# Substitutions in a minibinder against an isoleucine patch superfamily protein

The target is a carbonic anhydrase or acetyltransferase of the isoleucine patch superfamily, from Verrucomicrobiota.

Target sequence: MGDVILGENSSVWYQCVLRGDINSIRIGSNSNLQDGTIVHVADRFGTVVGDWVTVGHRALLHACTVEDEVLIGMGAIVMDGAVIGRRSIVGAGAVVTGGTIVPPGSLVLGAPGRVTRVLSESEQEDLRNWALRYVATVREYLKRDLK

Starting minibinder: SDSAADASTVRVVPRLDENGKPEVVALEVTKGTLLKISVTRNADGTWTVTIFFRSKKDGEIRWVMIVVHPDDADDAN

Structure prediction before any mutation:
């Protein structure tokens, strides 16, 4: 609802709420917002999700920026003004507090969320594959709808 | 972050009509041509809205899929 733009091959799954009422929501290409995820905005910040991002079940993205090829773990919370750097993982249930800048390639765990280590190159490369699996799943569903 | 300028995007404001069925109120396709909008009722009473369009970049068919919840949905789950 509201000012929402989605890039190609992206999907928004069951029970999601995207409310871009007082600012904008931008979702990139090939990204997925899994069941129960809530996205909202603030006066100062819209919410931006990049390309090839996987947002796990029941995540809360509030007025934040999630860069490309990030994995947001299920139940994670990312708050106003936070930036999740490219190819990072926010662990399940983590709480990234307002204004936190997570460098690229980081593993963030806990509440409050802290960078606990740098992801290996192999771990970072695998993040795109998480989103690719969702793109492939939707493509298979659409084949049945198209014939 | 400028690769999004080459990719096709869709601005979508789905709303429910007086019968609770999704309709698309505001639709803009950037760097592409709209082909089809599919609306399918799911078993749990939600609706799947899929917007199909042809990408200007490579001429391929692309999509955006959104699951929409009715105003008066029963909680089956």
């Amino acid at each position: 609802m509201g000012d929402v733009i989605l890039g190609e091959n992206s999907s928004v799954w069951y029970q999601c709420v995207l409310r871009g009422d007082i600012n904008s929501i931008r979702i990139g290409s090939n990204s997925n917002l899994q069941d129960g995820t809530i996205v909202h905005v603030a006066d100062r910040f819209g919410t931006v999700v990049g390309d090839w991002v996987t947002v796990g079940h029941r995540a809360l993205l509030h007025a934040c920026t999630v860069e490309d090829e990030v994995l947001i773990g299920m139940g994670a919370i990312v708050m106003d003004g936070a930036v999740i750097g490219r190819r990072s993982i926010v662990g399940a249930g983590a709480v990234v507090t307002g204004g936190t800048i997570v460098p690229p390639g980081s593993l963030v765990l806990g509440a409050p969320g802290r960078v606990t280590r740098v992801l290996s190159e192999s771990e970072q490369e695998d993040l795109r594959n998480w989103a690719l699996r969702y793109v492939a799943t939707v493509r298979e569903y659409l084949k049945r709808d198209l014939k | 972050s400028d690769s999004a300028a080459d990719a096709s995007t869709v601005r979508v404001v789905p709303r429910l009509d007086e019968n609770g069925k999704p309709e698309v109120v505001a639709l803009e396709v950037t760097k592409g041509t709209l082909l089809k909008i599919s609306v399918t009722r799911n078993a749990d009473g939600t609706w799947t809205v899929t917007i199909f369009f042809r990408s200007k970049k490579d001429g391929e068919i692309r999509w955006v899929m959104i699951v929409v919840h009715p105003d008066d949905a029963d909680d089956a789950n």

Every structure here is predicted, and every binding outcome is inferred from those models rather than measured.

## V10I

V10I is expected to reduce affinity relative to the starting design. V10, in binder strand 1, forms a backbone hydrogen bond with target L6. Isoleucine could in principle keep that bond, yet the variant cannot be placed reliably on the target, and the contacts do not explain why. The starting sequence remains the working design.

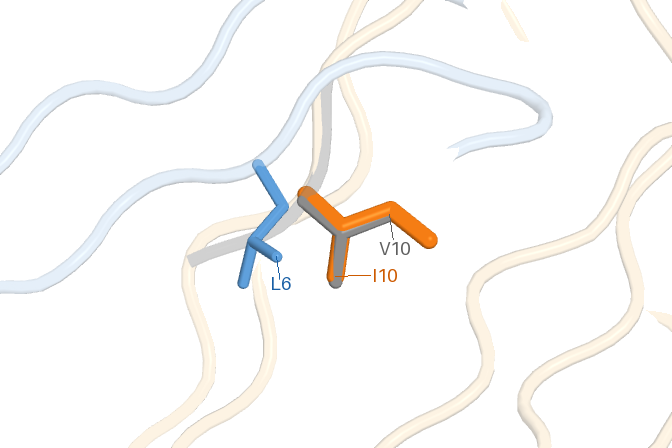
V10I beside target L6, with the old side chain in gray, the new one in orange and the target in blue. Dashes in these pictures mark polar contacts in a single prediction; the discussion ignores those that don't recur across predictions.

## P14I and M65Y

Together, P14I and M65Y are expected to enhance affinity. In binder strand 5, Y65 keeps methionine's backbone hydrogen bonds to target S10 and V12 and its packing against S11, W13 and V138, while also reaching L142. Position 14, in strand 1, makes no consistent contact before or after. Broader hydrophobic coverage by the aromatic ring is a plausible cause, although neither substitution is tested alone. Both enter the working design.

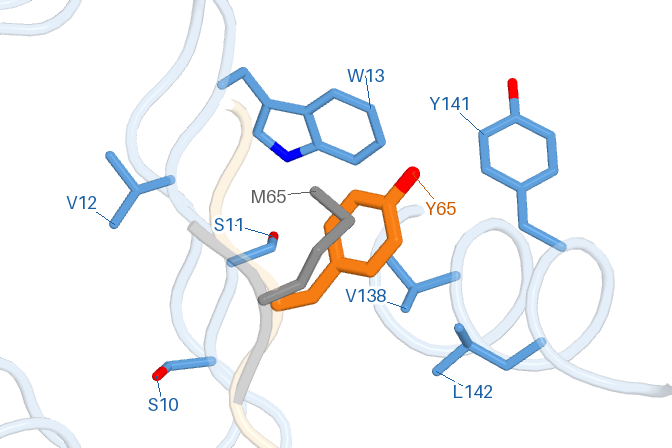
M65Y with target S10, S11, V12, W13, V138, Y141 and L142.

## F52A and V64A

Combining F52A with V64A is expected to reduce affinity sharply. F52, in binder strand 4, lies against the target's helical L142 and L146, and V64, in strand 5, meets target L6. The variant has no dependable binding mode, possibly because alanine is too short to reach these leucines. Neither substitution is kept.

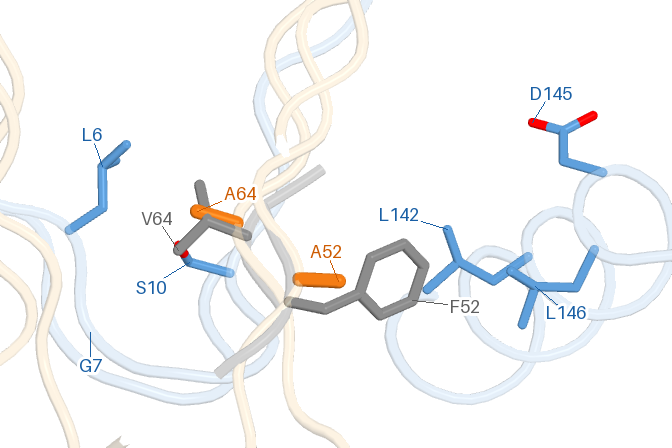
V64A and F52A with target L6, G7, S10, L142, D145 and L146.

## A4L, K36I, D44I and F53S

A large reduction in affinity is expected from A4L, K36I, D44I and F53S. Binder A4, K36 and D44 only graze target D51, D145 and Y14, respectively, whereas F53, in strand 4, rests against target E8. Losing that ring may be why no reliable complex emerges, but the other changes could contribute. The working design is unchanged.

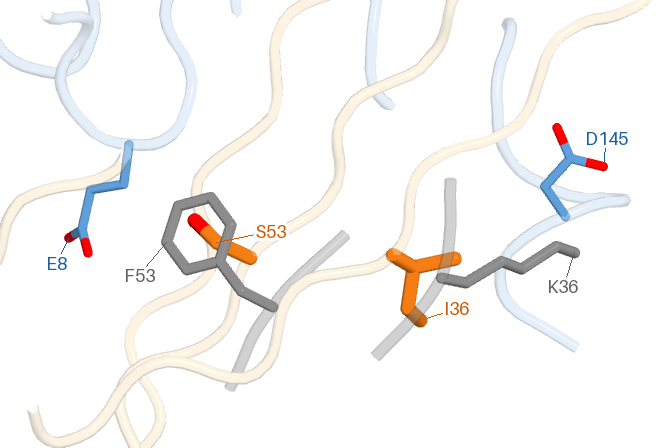
K36I and F53S, overlaid on the earlier design's pose, with target E8 and D145.

## S8W and I66V

The variant carrying S8W and I66V is expected to have greatly reduced affinity. Binder loop residue S8 pairs through its backbone with target E8, and I66, in strand 5, contacts target V12. Tryptophan may crowd the pairing, while valine may loosen the packing. The variant's placement is too uncertain to separate these ideas, and it is dropped.

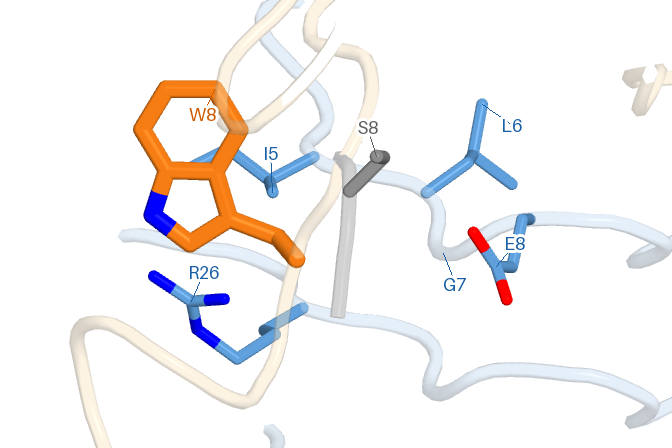
S8W, overlaid on the earlier design's pose, with target I5, L6, G7, E8 and R26.

## S8K

On its own, S8K is expected to reduce affinity substantially. Lysine might seem to complement the acidic target E8, but the models settle on no credible complex. The backbone pairing at this loop may suit a small side chain, and the binder keeps S8.

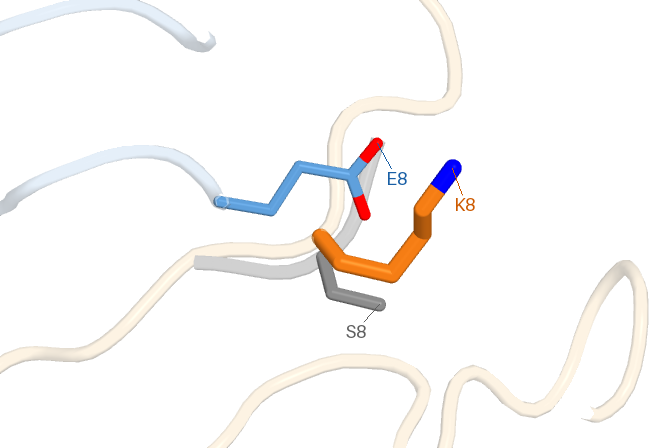
S8K beside target E8.

## R62W

R62W is expected to reduce affinity by a wide margin. R62, in binder strand 5, lies along target E8 and forms a salt bridge with it. Tryptophan cannot supply that charge, and the variant lacks a well-defined bound position, suggesting that a flexible cation matters here. R62 stays.

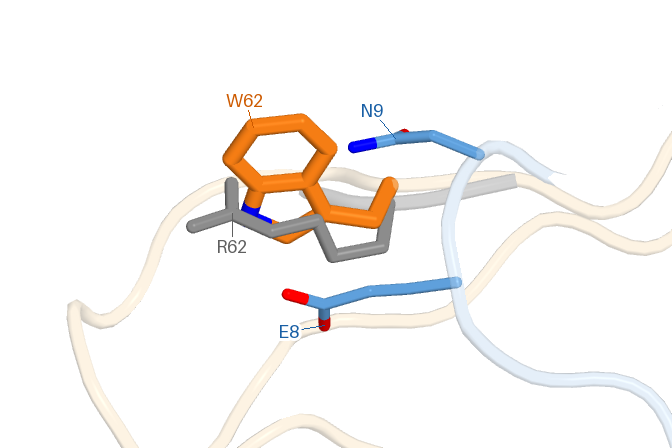
R62W with target E8 and N9.

## S8T, V13F, W63V and Y65V

Introduced together, S8T, V13F, W63V and Y65V are expected to reduce affinity severely. Binder W63 hydrogen-bonds to target N9 and, with neighbouring Y65, covers the target's helical V135, V138 and L142. Valines would probably leave much of that hydrophobic surface bare. The changes at binder S8, which pairs with target E8, and V13, which skims the target's N-terminus, may also count. No trustworthy complex results, and the set is discarded.

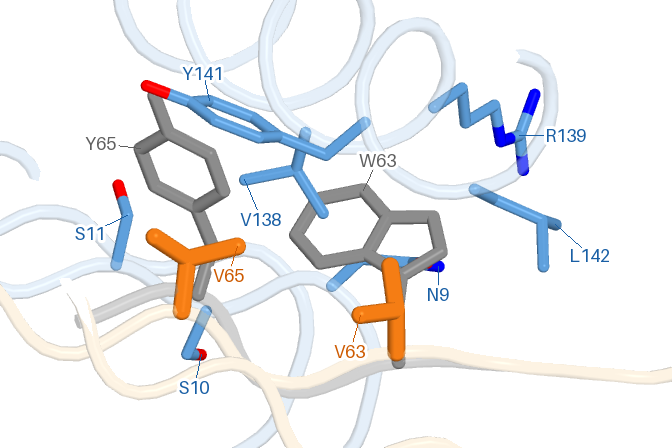
W63V and Y65V with target N9, S10, S11, V138, R139, Y141 and L142.

## V67I

V67I is expected to enhance affinity. Like valine, I67 in binder strand 5 makes a backbone hydrogen bond with target V12 and sits against W13 and Y14. Since the partners are unchanged, the gain may reflect a closer fit to these aromatic rings from a slightly larger residue that still favors a strand. I67 joins the working design.

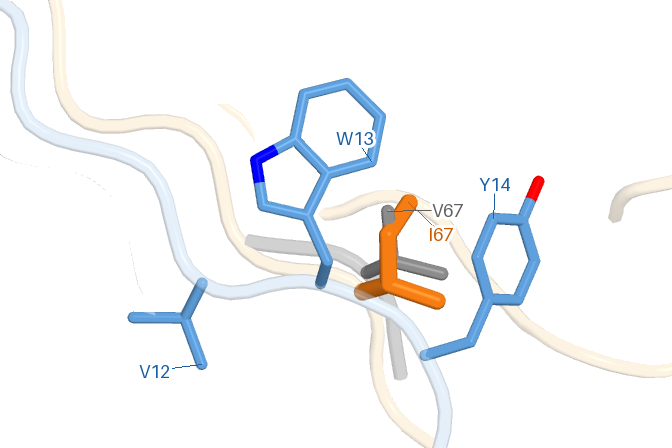
V67I with target V12, W13 and Y14.

## V10T and K57R

Reduced affinity is expected when V10T accompanies K57R. Binder T10 retains the backbone bond to target L6. Loop residue R57 forms a salt bridge with target E8, which lysine only brushed, and binder S8 gains a hydrogen bond to the same glutamate. These added polar contacts do not account for the decline, and neither substitution is retained.

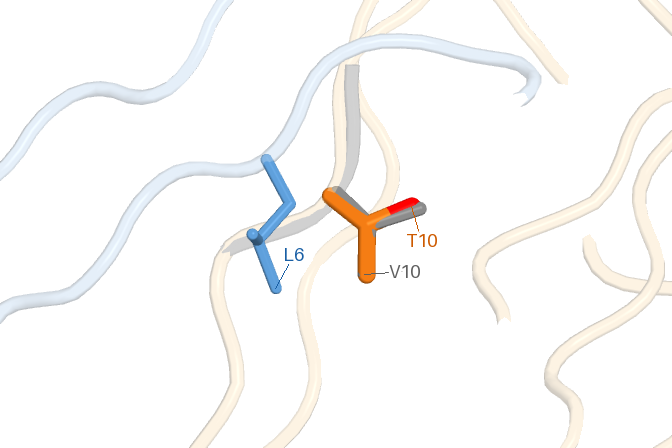
V10T beside target L6.

## W63F and Y65T

W63F paired with Y65T is expected to reduce affinity markedly. In the working design, both rings contact target V138 and L142, with W63 extending to target V135 and Y65 to target W13. The smaller replacements yield no convincing bound arrangement, consistent with a need for large side chains at one or both positions. W63 and Y65 remain.

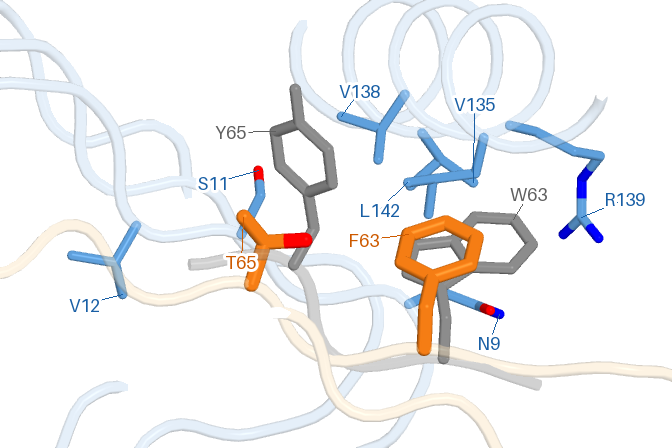
W63F and Y65T with target N9, S11, V12, V135, V138, R139 and L142.

## V10I in the I14, Y65, I67 background

In this background, V10I is expected to leave affinity about the same. Binder I10 preserves the backbone bond to target L6. The contrast with its effect on the starting design suggests a dependence on the surrounding sequence, though the contacts offer no mechanism. The working design keeps V10.

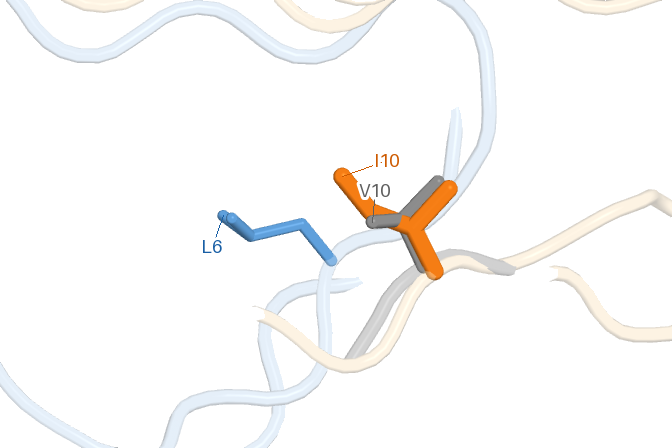
V10I next to target L6.

## V10I and R62K

Pairing V10I with R62K is expected to enhance affinity. Binder I10 still bonds to target L6, and K62 preserves the packing and salt bridge with target E8. Elsewhere, binder S8 and W63 gain hydrogen bonds to target E8 and N9, respectively. Because V10I alone makes little difference in this background, the benefit probably comes from the shorter cation or from the combination. Both substitutions carry forward.

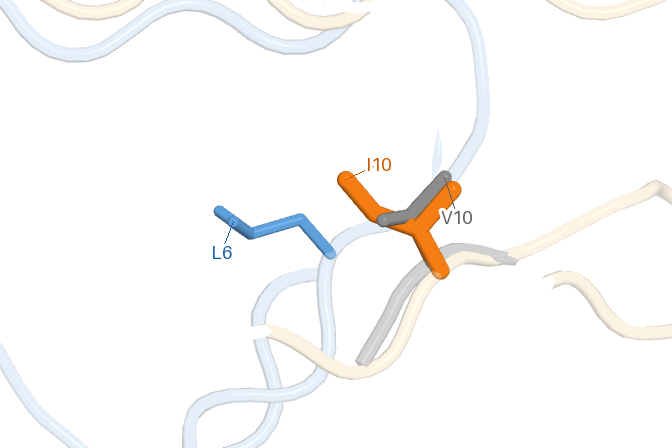
V10I shown with target L6.

## S8A, V12P, Y65F and I67M

As a group, S8A, V12P, Y65F and I67M are expected to reduce affinity. Binder A8 loses serine's hydrogen bonds to target E8, and binder T9 no longer contacts target G7. P12, which has no amide hydrogen, touches target L6 but gives up the backbone bond to target V4.

Binder F65 and M67 keep their predecessors' contacts, and target Y141 gains packing from F65 and a hydrogen bond from binder N42. Frayed pairing along strand 1 and the preceding loop plausibly outweighs these additions. The variant is set aside.

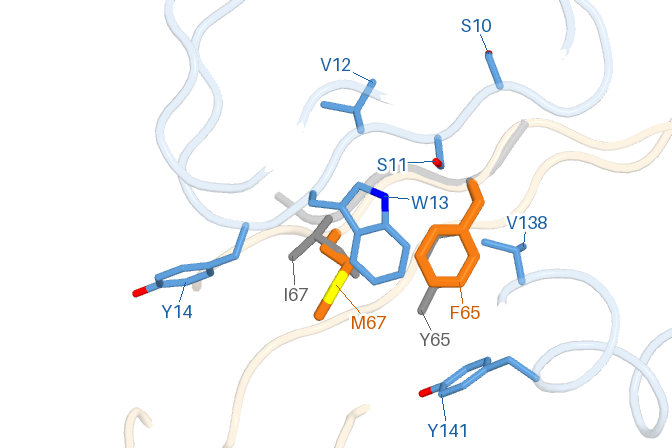
Y65F and I67M with target S10, S11, V12, W13, Y14, V138 and Y141.

## A4D, V13K, T50V and F52W

Enhanced affinity is expected from A4D, V13K, T50V and F52W. In binder strand 4, V50 keeps the contact with target L142 while exchanging a hydroxyl for a methyl group. W52 covers target L142 and L146, without phenylalanine's contact to D145. Binder position 13 shifts from target D3 to G2, and position 4 loses its marginal contact with target D51. A better match to the helical leucines is a reasonable explanation, but no substitution is isolated. All four are adopted.

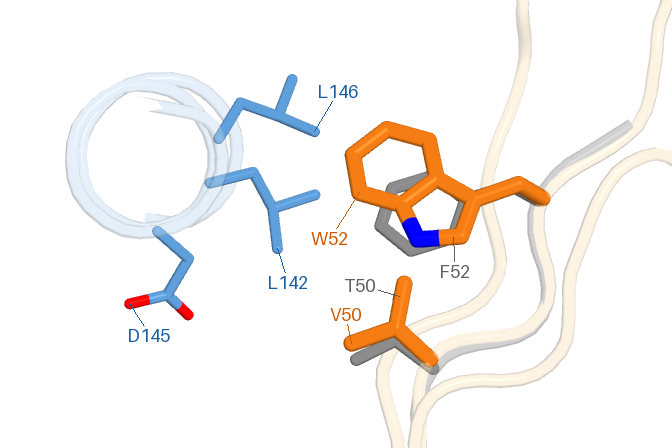
F52W and T50V with target L142, D145 and L146.

## V12R and F53L

V12R with F53L is expected to reduce affinity steeply. Binder V12 pairs through its backbone with target V4, and F53 leans on target E8. Arginine may bring charge and bulk into a nonpolar setting, while leucine removes a flat packing surface. With no reliable model of the complex, either could be responsible, and neither is kept.

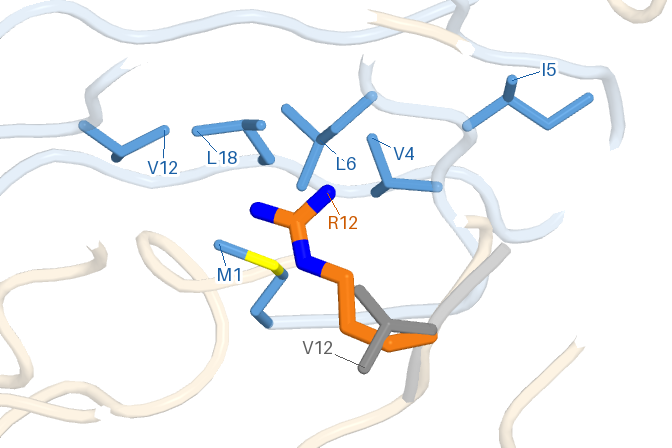
V12R, overlaid on the earlier design's pose, with target M1, V4, I5, L6, V12 and L18.

## Combined substitutions and design preferences

The best design carries A4D, V10I, V13K, P14I, T50V, F52W, R62K, M65Y and V67I. Together these are expected to enhance affinity greatly over the start, and the interface is predicted with confidence.

Final sequence: SDSDADASTIRVKIRLDENGKPEVVALEVTKGTLLKISVTRNADGTWTVVIWFRSKKDGEIKWVYIIVHPDDADDAN

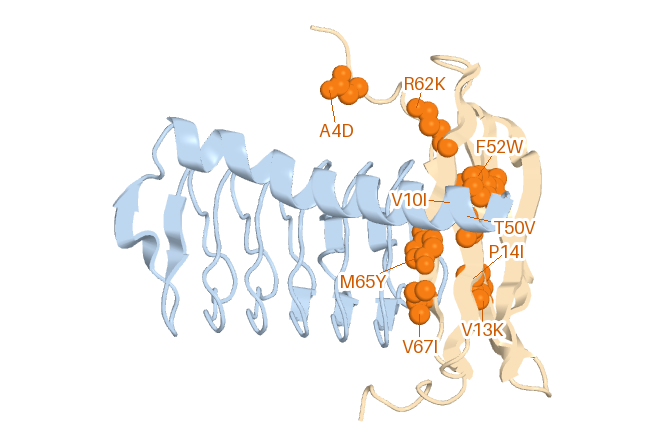
The final complex, with the target in pale blue, the binder in pale orange and side chains that differ from the start as orange spheres.

The predictions favor a binder that pairs its backbone with the target's N-terminal segment. Binder positions 8, 10, 12 and 14 bond to target E8, L6, V4 and M1, while positions 63, 65 and 67 engage target N9, S10 and V12. Serine is preferred at 8, valine or isoleucine at 10, and valine at 12.

Around this pairing, the models favor large aromatics at binder 52, 63 and 65, alongside valine at 50, to cover target V135, V138, L142 and L146. Isoleucine at 67 suits target W13 and Y14. A cation at 62 complements target E8, which binder F53 also contacts, and binder R11 forms a salt bridge with target D3.

The predictions disfavor bulky residues at binder position 8 and tryptophan in place of the cation at 62. Less certainly, because these changes occur only in combinations, they also argue against proline or arginine at 12 and smaller side chains at 52, 53 and 63 through 66.